Designing a minibinder for arsenate reductase

The target is arsenate reductase from a Gammaproteobacteria bacterium: MKEIIIYHNPRCSKSRQTLELLTKKGYSPKIINYLDSVLSYRDIENLIIILKIKPRELLRKSELEYKENNLDNNKLTDKEIINYMVKIPKLIERPIVVYGDKAIIGRPPENIYKLL

The starting binder is: NRERERETEGFQAEVMTQIFREFKARFSGAEASRKLREKALSYIRSAEKEGDEVYARGLRRAYLRVMAE

None of these binders has been made or assayed, so every structure and binding effect below is a prediction.

Design 1. The reference is the best binder so far, initially the starting one. How does it respond to T8R + S42N, in the first and second helices?

Result: Computed binding goes down sharply. Thr8 hydrogen-bonds to the target's Glu20; Arg8 forms a salt bridge there but also brings positive charge near the target's Arg16. Asn42 loses the hydrogen bonds that Ser42 makes to the target's Arg11. Either cost could outweigh the new bonds that appear elsewhere.

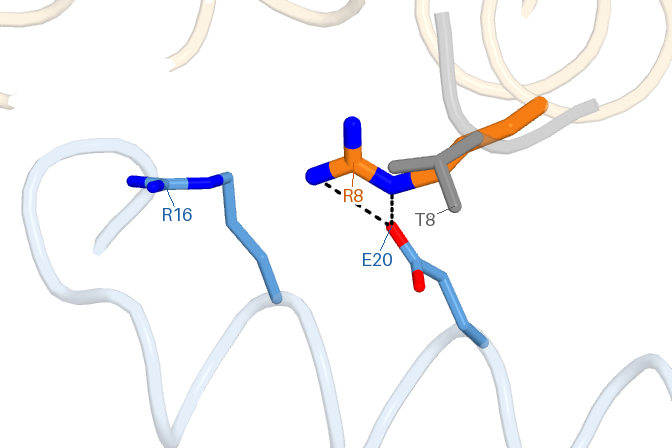
T8R beside target Arg16 and Glu20, with the old side chain gray, the new one orange and target residues blue. The close-ups each come from a single predicted structure, whose polar contacts are dashed; the description keeps to bonds found in a majority of the models.

Design 2. What does F23Y do in the first helix?

Result: Computed binding goes far down, and no reliable bound arrangement emerges. Phe23 only grazes the target's Asp36, so its contacts do not explain why an added hydroxyl costs so much.

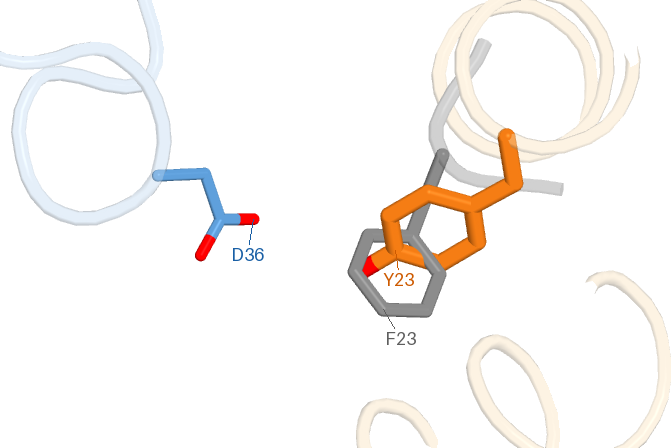
F23Y overlaid on the reference pose, near target Asp36.

Design 3. How does T8R + I19H + S42D + Y55F fare across the three helices?

Result: Computed binding goes down. His19 gains a hydrogen bond to the target's Asn33, and Asp42 pairs with its Arg11. However, Arg8 loses the hydrogen bond to the target's Glu20, and Phe55 keeps contact with its Arg16 but leaves Pro10. No single change can be blamed.

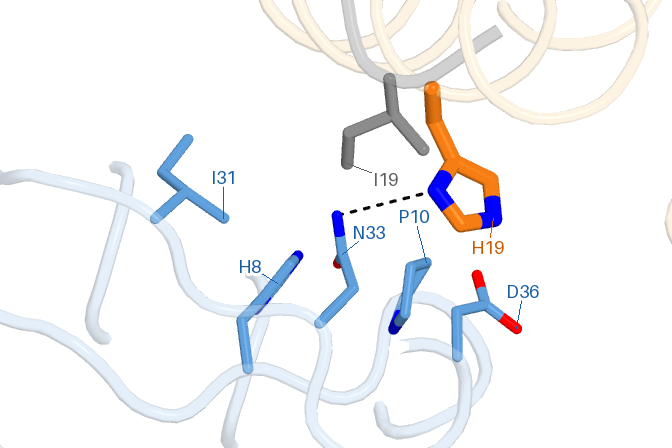
I19H among target His8, Pro10, Ile31, Asn33 and Asp36.

Design 4. What follows from V15I + S42Y, in the first and second helices?

Result: There is a large drop in computed binding. Ile15 extends valine's packing on the target's Leu19 to Ile31, while Tyr42 lies against the target's Arg11 and hydrogen-bonds to it, though serine's backbone bond is gone. The larger side chains may fit less comfortably despite touching more.

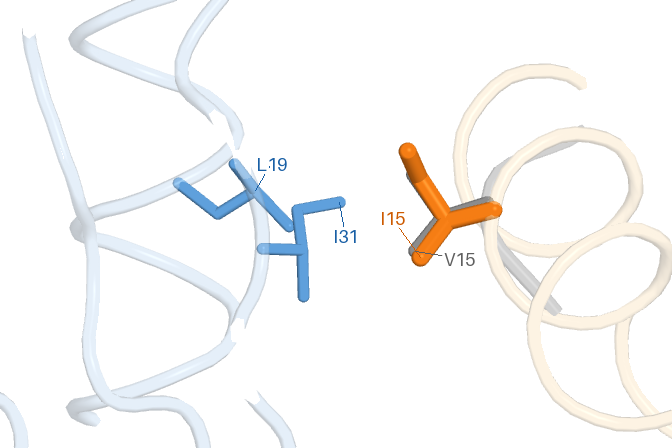
V15I with target Leu19 and Ile31.

Design 5. What happens with Y43W in the second helix?

Result: Computed binding falls steeply. Tryptophan rests on the target's Pro10 and Arg11 as tyrosine does, but the binder's Lys39 loses its salt bridge to the target's Asp36, and Ser42 loses a hydrogen bond to Arg11. The wider ring probably displaces its neighbors.

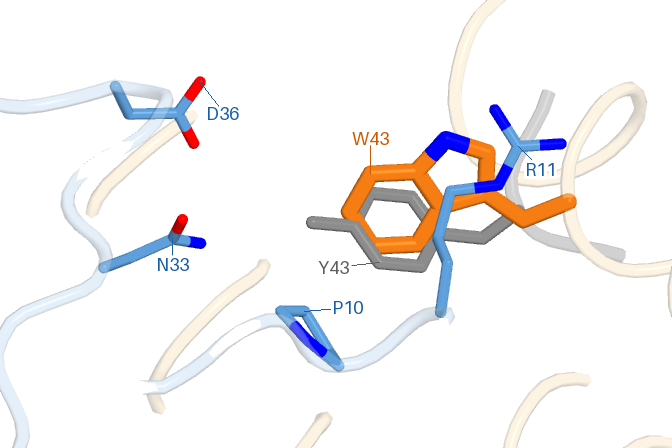
Y43W with target Pro10, Arg11, Asn33 and Asp36.

Design 6. How does Q12L + F23D + R26L + Y55L, in the first and third helices, compare?

Result: Computed binding goes down heavily, leaving the complex uncertain. In the reference, Gln12 and Tyr55 both lean on the target's Arg16, while Phe23 and Arg26 skirt its Asp36. Removing aromatic rings or putting an acid near Asp36 could hurt, but the effects cannot be separated.

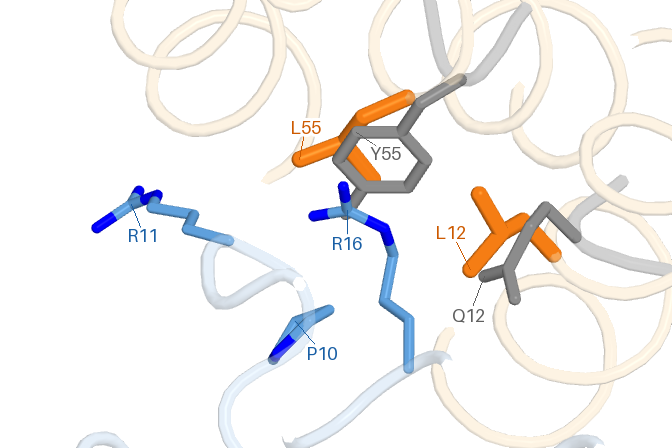
Y55L and Q12L with target Pro10, Arg11 and Arg16.

Design 7. What is the effect of F11Y in the first helix?

Result: Computed binding goes down a long way. Tyrosine keeps phenylalanine's packing on the target's Leu19, Glu20 and Thr23, and adds a hydrogen bond to Thr23. That bond may not repay the cost of taking a hydroxyl out of water.

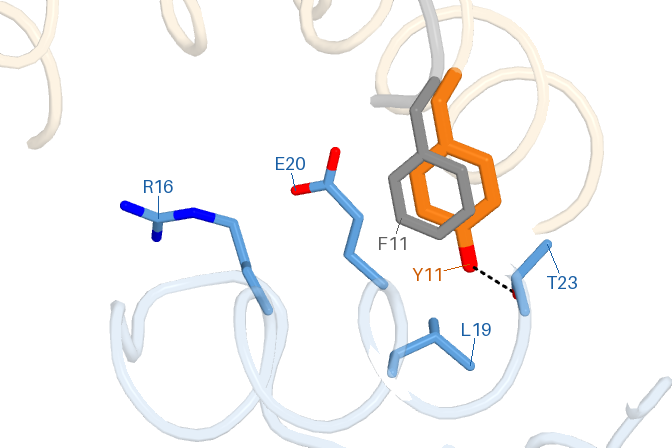
F11Y with target Arg16, Leu19, Glu20 and Thr23.

Design 8. What about Y55F alone, in the third helix?

Result: Computed binding goes up, making this the new reference. Phe55 gives up tyrosine's hydrogen bond to the backbone of the target's Pro10 but still packs against Pro10 and Arg16. The ring seems to be what matters, offering a flat face to proline and arginine.

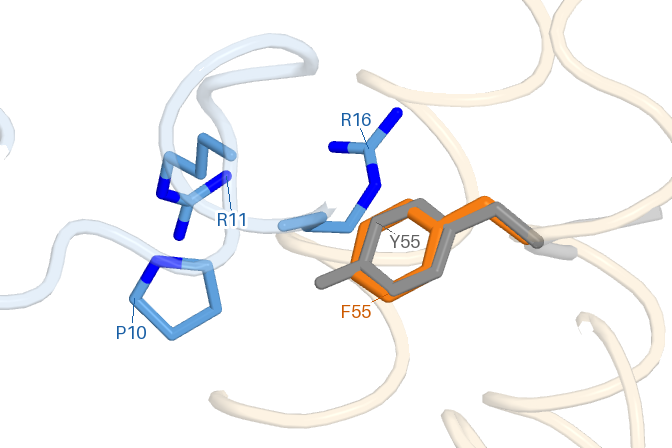
Y55F with target Pro10, Arg11 and Arg16.

Design 9. How does T8Y in the first helix affect the new reference?

Result: A steep fall in computed binding follows. Tyr8 still touches the target's Glu20, but trades threonine's hydrogen bond to it for one to the target's Arg16. Arginine here also appears only in weaker designs, suggesting that a short polar side chain fits best.

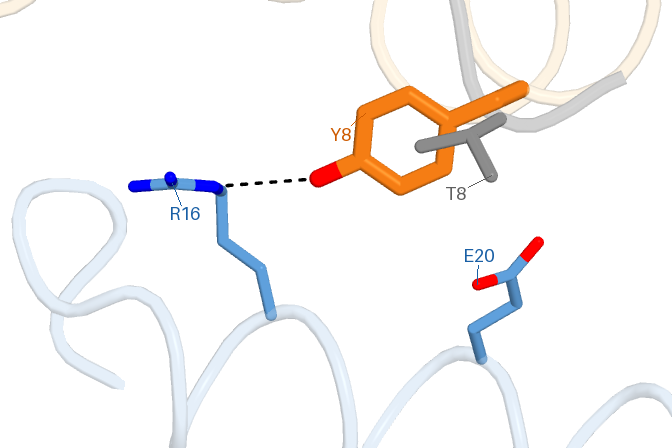
T8Y with target Arg16 and Glu20.

Design 10. What does S46D do in the second helix?

Result: Computed binding stays about level, so the change is not kept. Ser46 scarcely reaches the target's Arg11, whereas Asp46 forms a salt bridge with it. Water may compete for both charges, leaving little net gain.

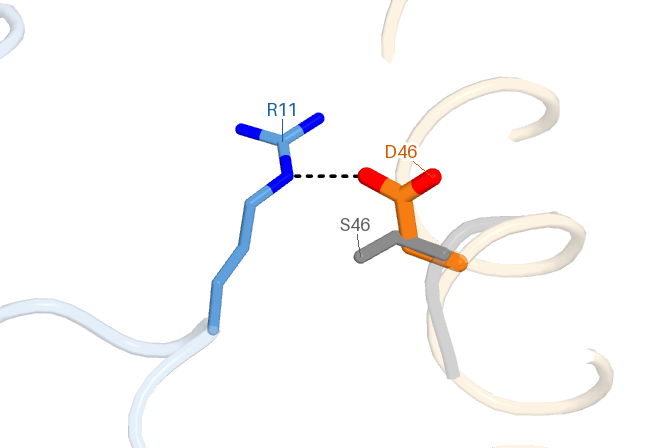
S46D with target Arg11.

Design 11. What comes of V15L in the first helix?

Result: Computed binding goes down markedly. Leucine, like valine, meets the target's Leu19. The binder's Glu7 gains a salt bridge to the target's Lys24, while Lys39 loses its bridge to Asp36, hinting that the extra bulk shifts the binder. Crowding would also fit Design 4's isoleucine.

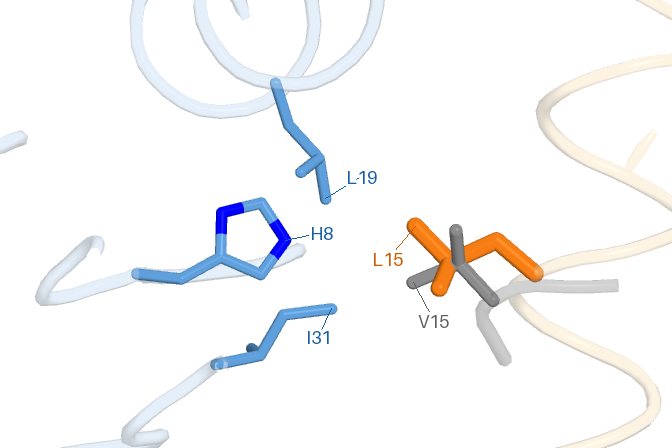
V15L with target His8, Leu19 and Ile31.

Design 12. How does F11L + Q12R + I19P + Y43V fare in the first and second helices?

Result: Computed binding drops far, with no dependable placement on the target. The rings of Phe11 and Tyr43 disappear, Arg12 replaces a glutamine lying against the target's like-charged Arg16, and proline interrupts a helix. Any of these could contribute.

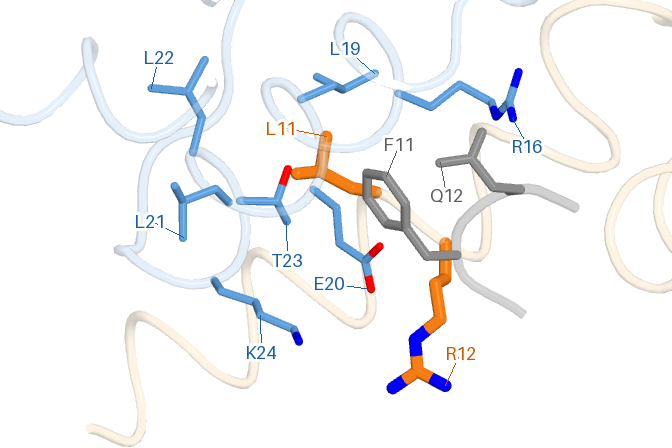
F11L and Q12R overlaid on the reference pose, with target Arg16 and Leu19 through Lys24.

Design 13. What happens with R26H in the first helix?

Result: Computed binding is essentially unchanged, and the reference stands. Arg26 only brushes the target's Asp36, and the shorter histidine makes no lasting contact, so there is apparently little to lose here.

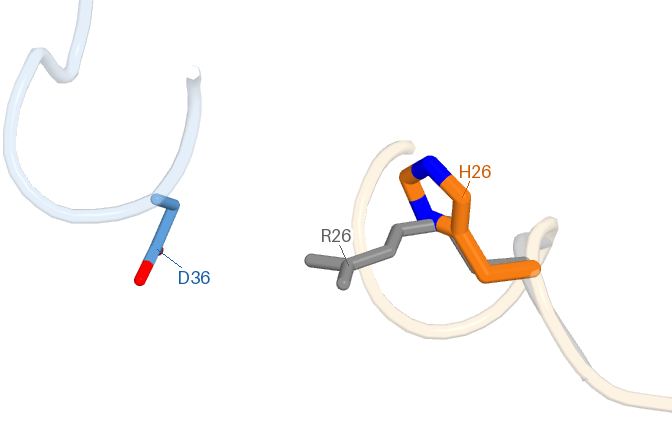
R26H with target Asp36.

Design 14. What is the effect of I19L + K39R, in the first and second helices?

Result: Computed binding goes up, and both changes enter the reference. The binder's Leu19 stays in light contact with the target's His8 and Pro10, now grazing Ile31 instead of Asn33. Arg39 preserves the salt bridge to the target's Asp36, and the binder's Arg26 now packs against Asp36 and hydrogen-bonds to its backbone. A closer fit there may explain the gain, though neither change is tried alone.

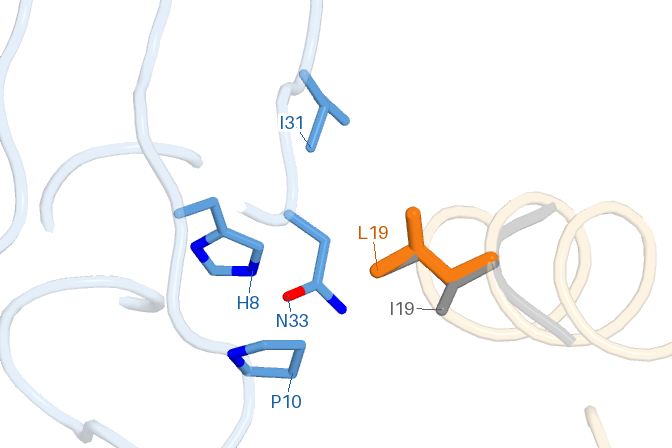
I19L with target His8, Pro10, Ile31 and Asn33.

Design 15. How does F23Y behave in this updated reference?

Result: Once again computed binding goes down sharply, and the pose is uncertain. The faint contact of Phe23 with the target's Asp36 offers no explanation; perhaps the nonpolar ring supports the binder's own fold.

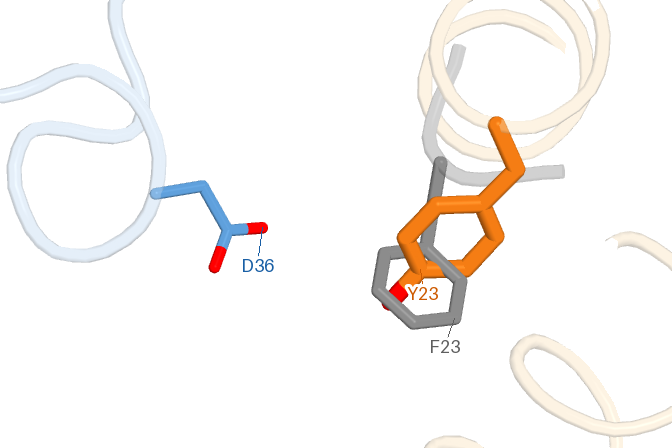
F23Y superimposed on the reference pose, beside target Asp36.

Design 16. What does G10D + S46D + F55W + M67R, spanning all three helices, do?

Result: Computed binding rises, and the whole set is carried forward. Trp55 covers the target's Pro10 and Arg16 with a broader ring than phenylalanine's, and Asp46 pairs with its Arg11. The binder's Arg26 exchanges its earlier contacts with the target's Asp36 for a salt bridge. Positions 10 and 67 stay off the target. S46D alone was neutral, so the other changes probably contribute, but none is isolated.

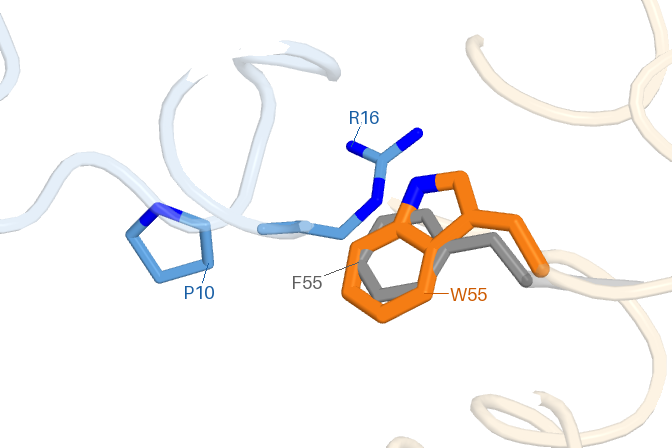
F55W with target Pro10 and Arg16.

Design 17. How does F11L + Y43F, in the first and second helices, compare?

Result: Computed binding holds roughly steady, and neither change is adopted. Leu11 keeps contact with the target's Glu20 and Thr23 but loses its Leu19, while Phe43 packs on Pro10 and Arg11 as tyrosine does. The binder's Val15 and Leu19 gain packing, but its Arg39 nears the target's positive Arg11. These effects may cancel.

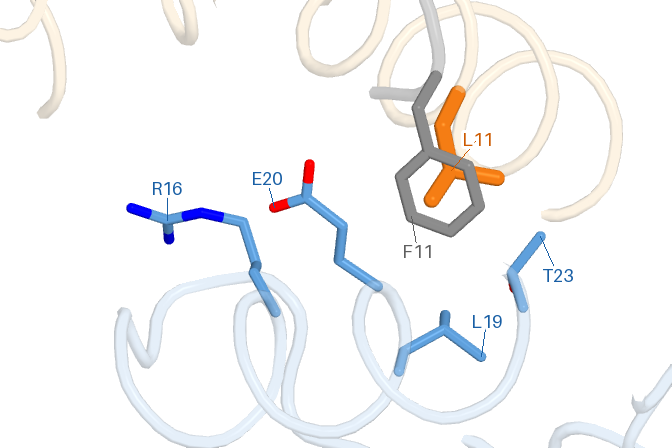
F11L with target Arg16, Leu19, Glu20 and Thr23.

Design 18. What follows from E14R + L19H + L41F + D46S, in the first and second helices?

Result: Computed binding hardly moves, so the reference remains. Positions 14 and 41 make no lasting target contact, and His19, like leucine, touches only lightly. Ser46 gives up the salt bridge to the target's Arg11, consistent with its small worth in Design 10.

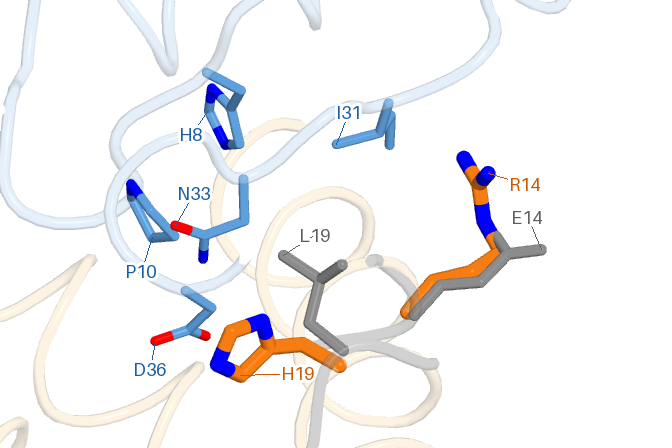
L19H and E14R with target His8, Pro10, Ile31, Asn33 and Asp36.

The best overall is Design 16, carrying G10D + I19L + K39R + S46D + Y55W + M67R, with a confidently modelled interface and computed binding far above the start: NRERERETEDFQAEVMTQLFREFKARFSGAEASRKLRERALSYIRDAEKEGDEVWARGLRRAYLRVRAE

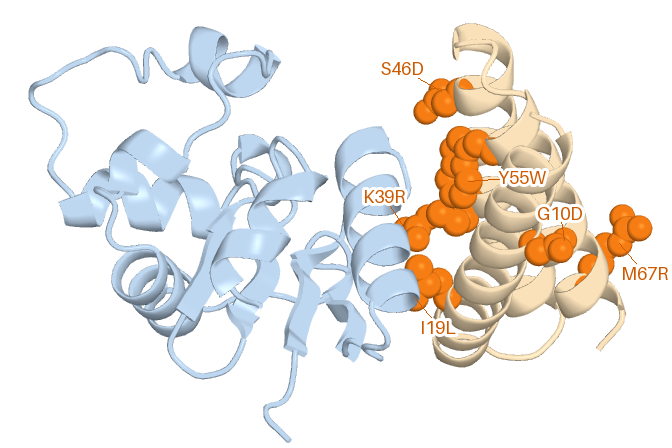
The final complex, with the target pale blue, the binder pale orange and side chains that differ from the start as orange spheres.

The predictions favor a binder that gathers aromatic rings around the target's Pro10, Arg11 and Arg16: phenylalanine or tryptophan at binder position 55, and tyrosine or phenylalanine at 43, with Met16 also against Pro10. Along the target's helix, they favor short, polar Thr8 at Glu20, a nonpolar residue at 11 against Thr23, and compact Val15 against Leu19.

Complementary charges surround this packing: the binder's Arg26 and Arg39 meet Asp36, its Asp52 meets Arg16, and its apparently optional Asp46 meets Arg11. The predictions argue against enlarging positions 8, 15 or 43, adding a hydroxyl to Phe11 or Phe23, and, less certainly, replacing Ser42 or placing positive charge beside the target's Arg16. An extra hydrogen bond or salt bridge is no guarantee of better computed binding.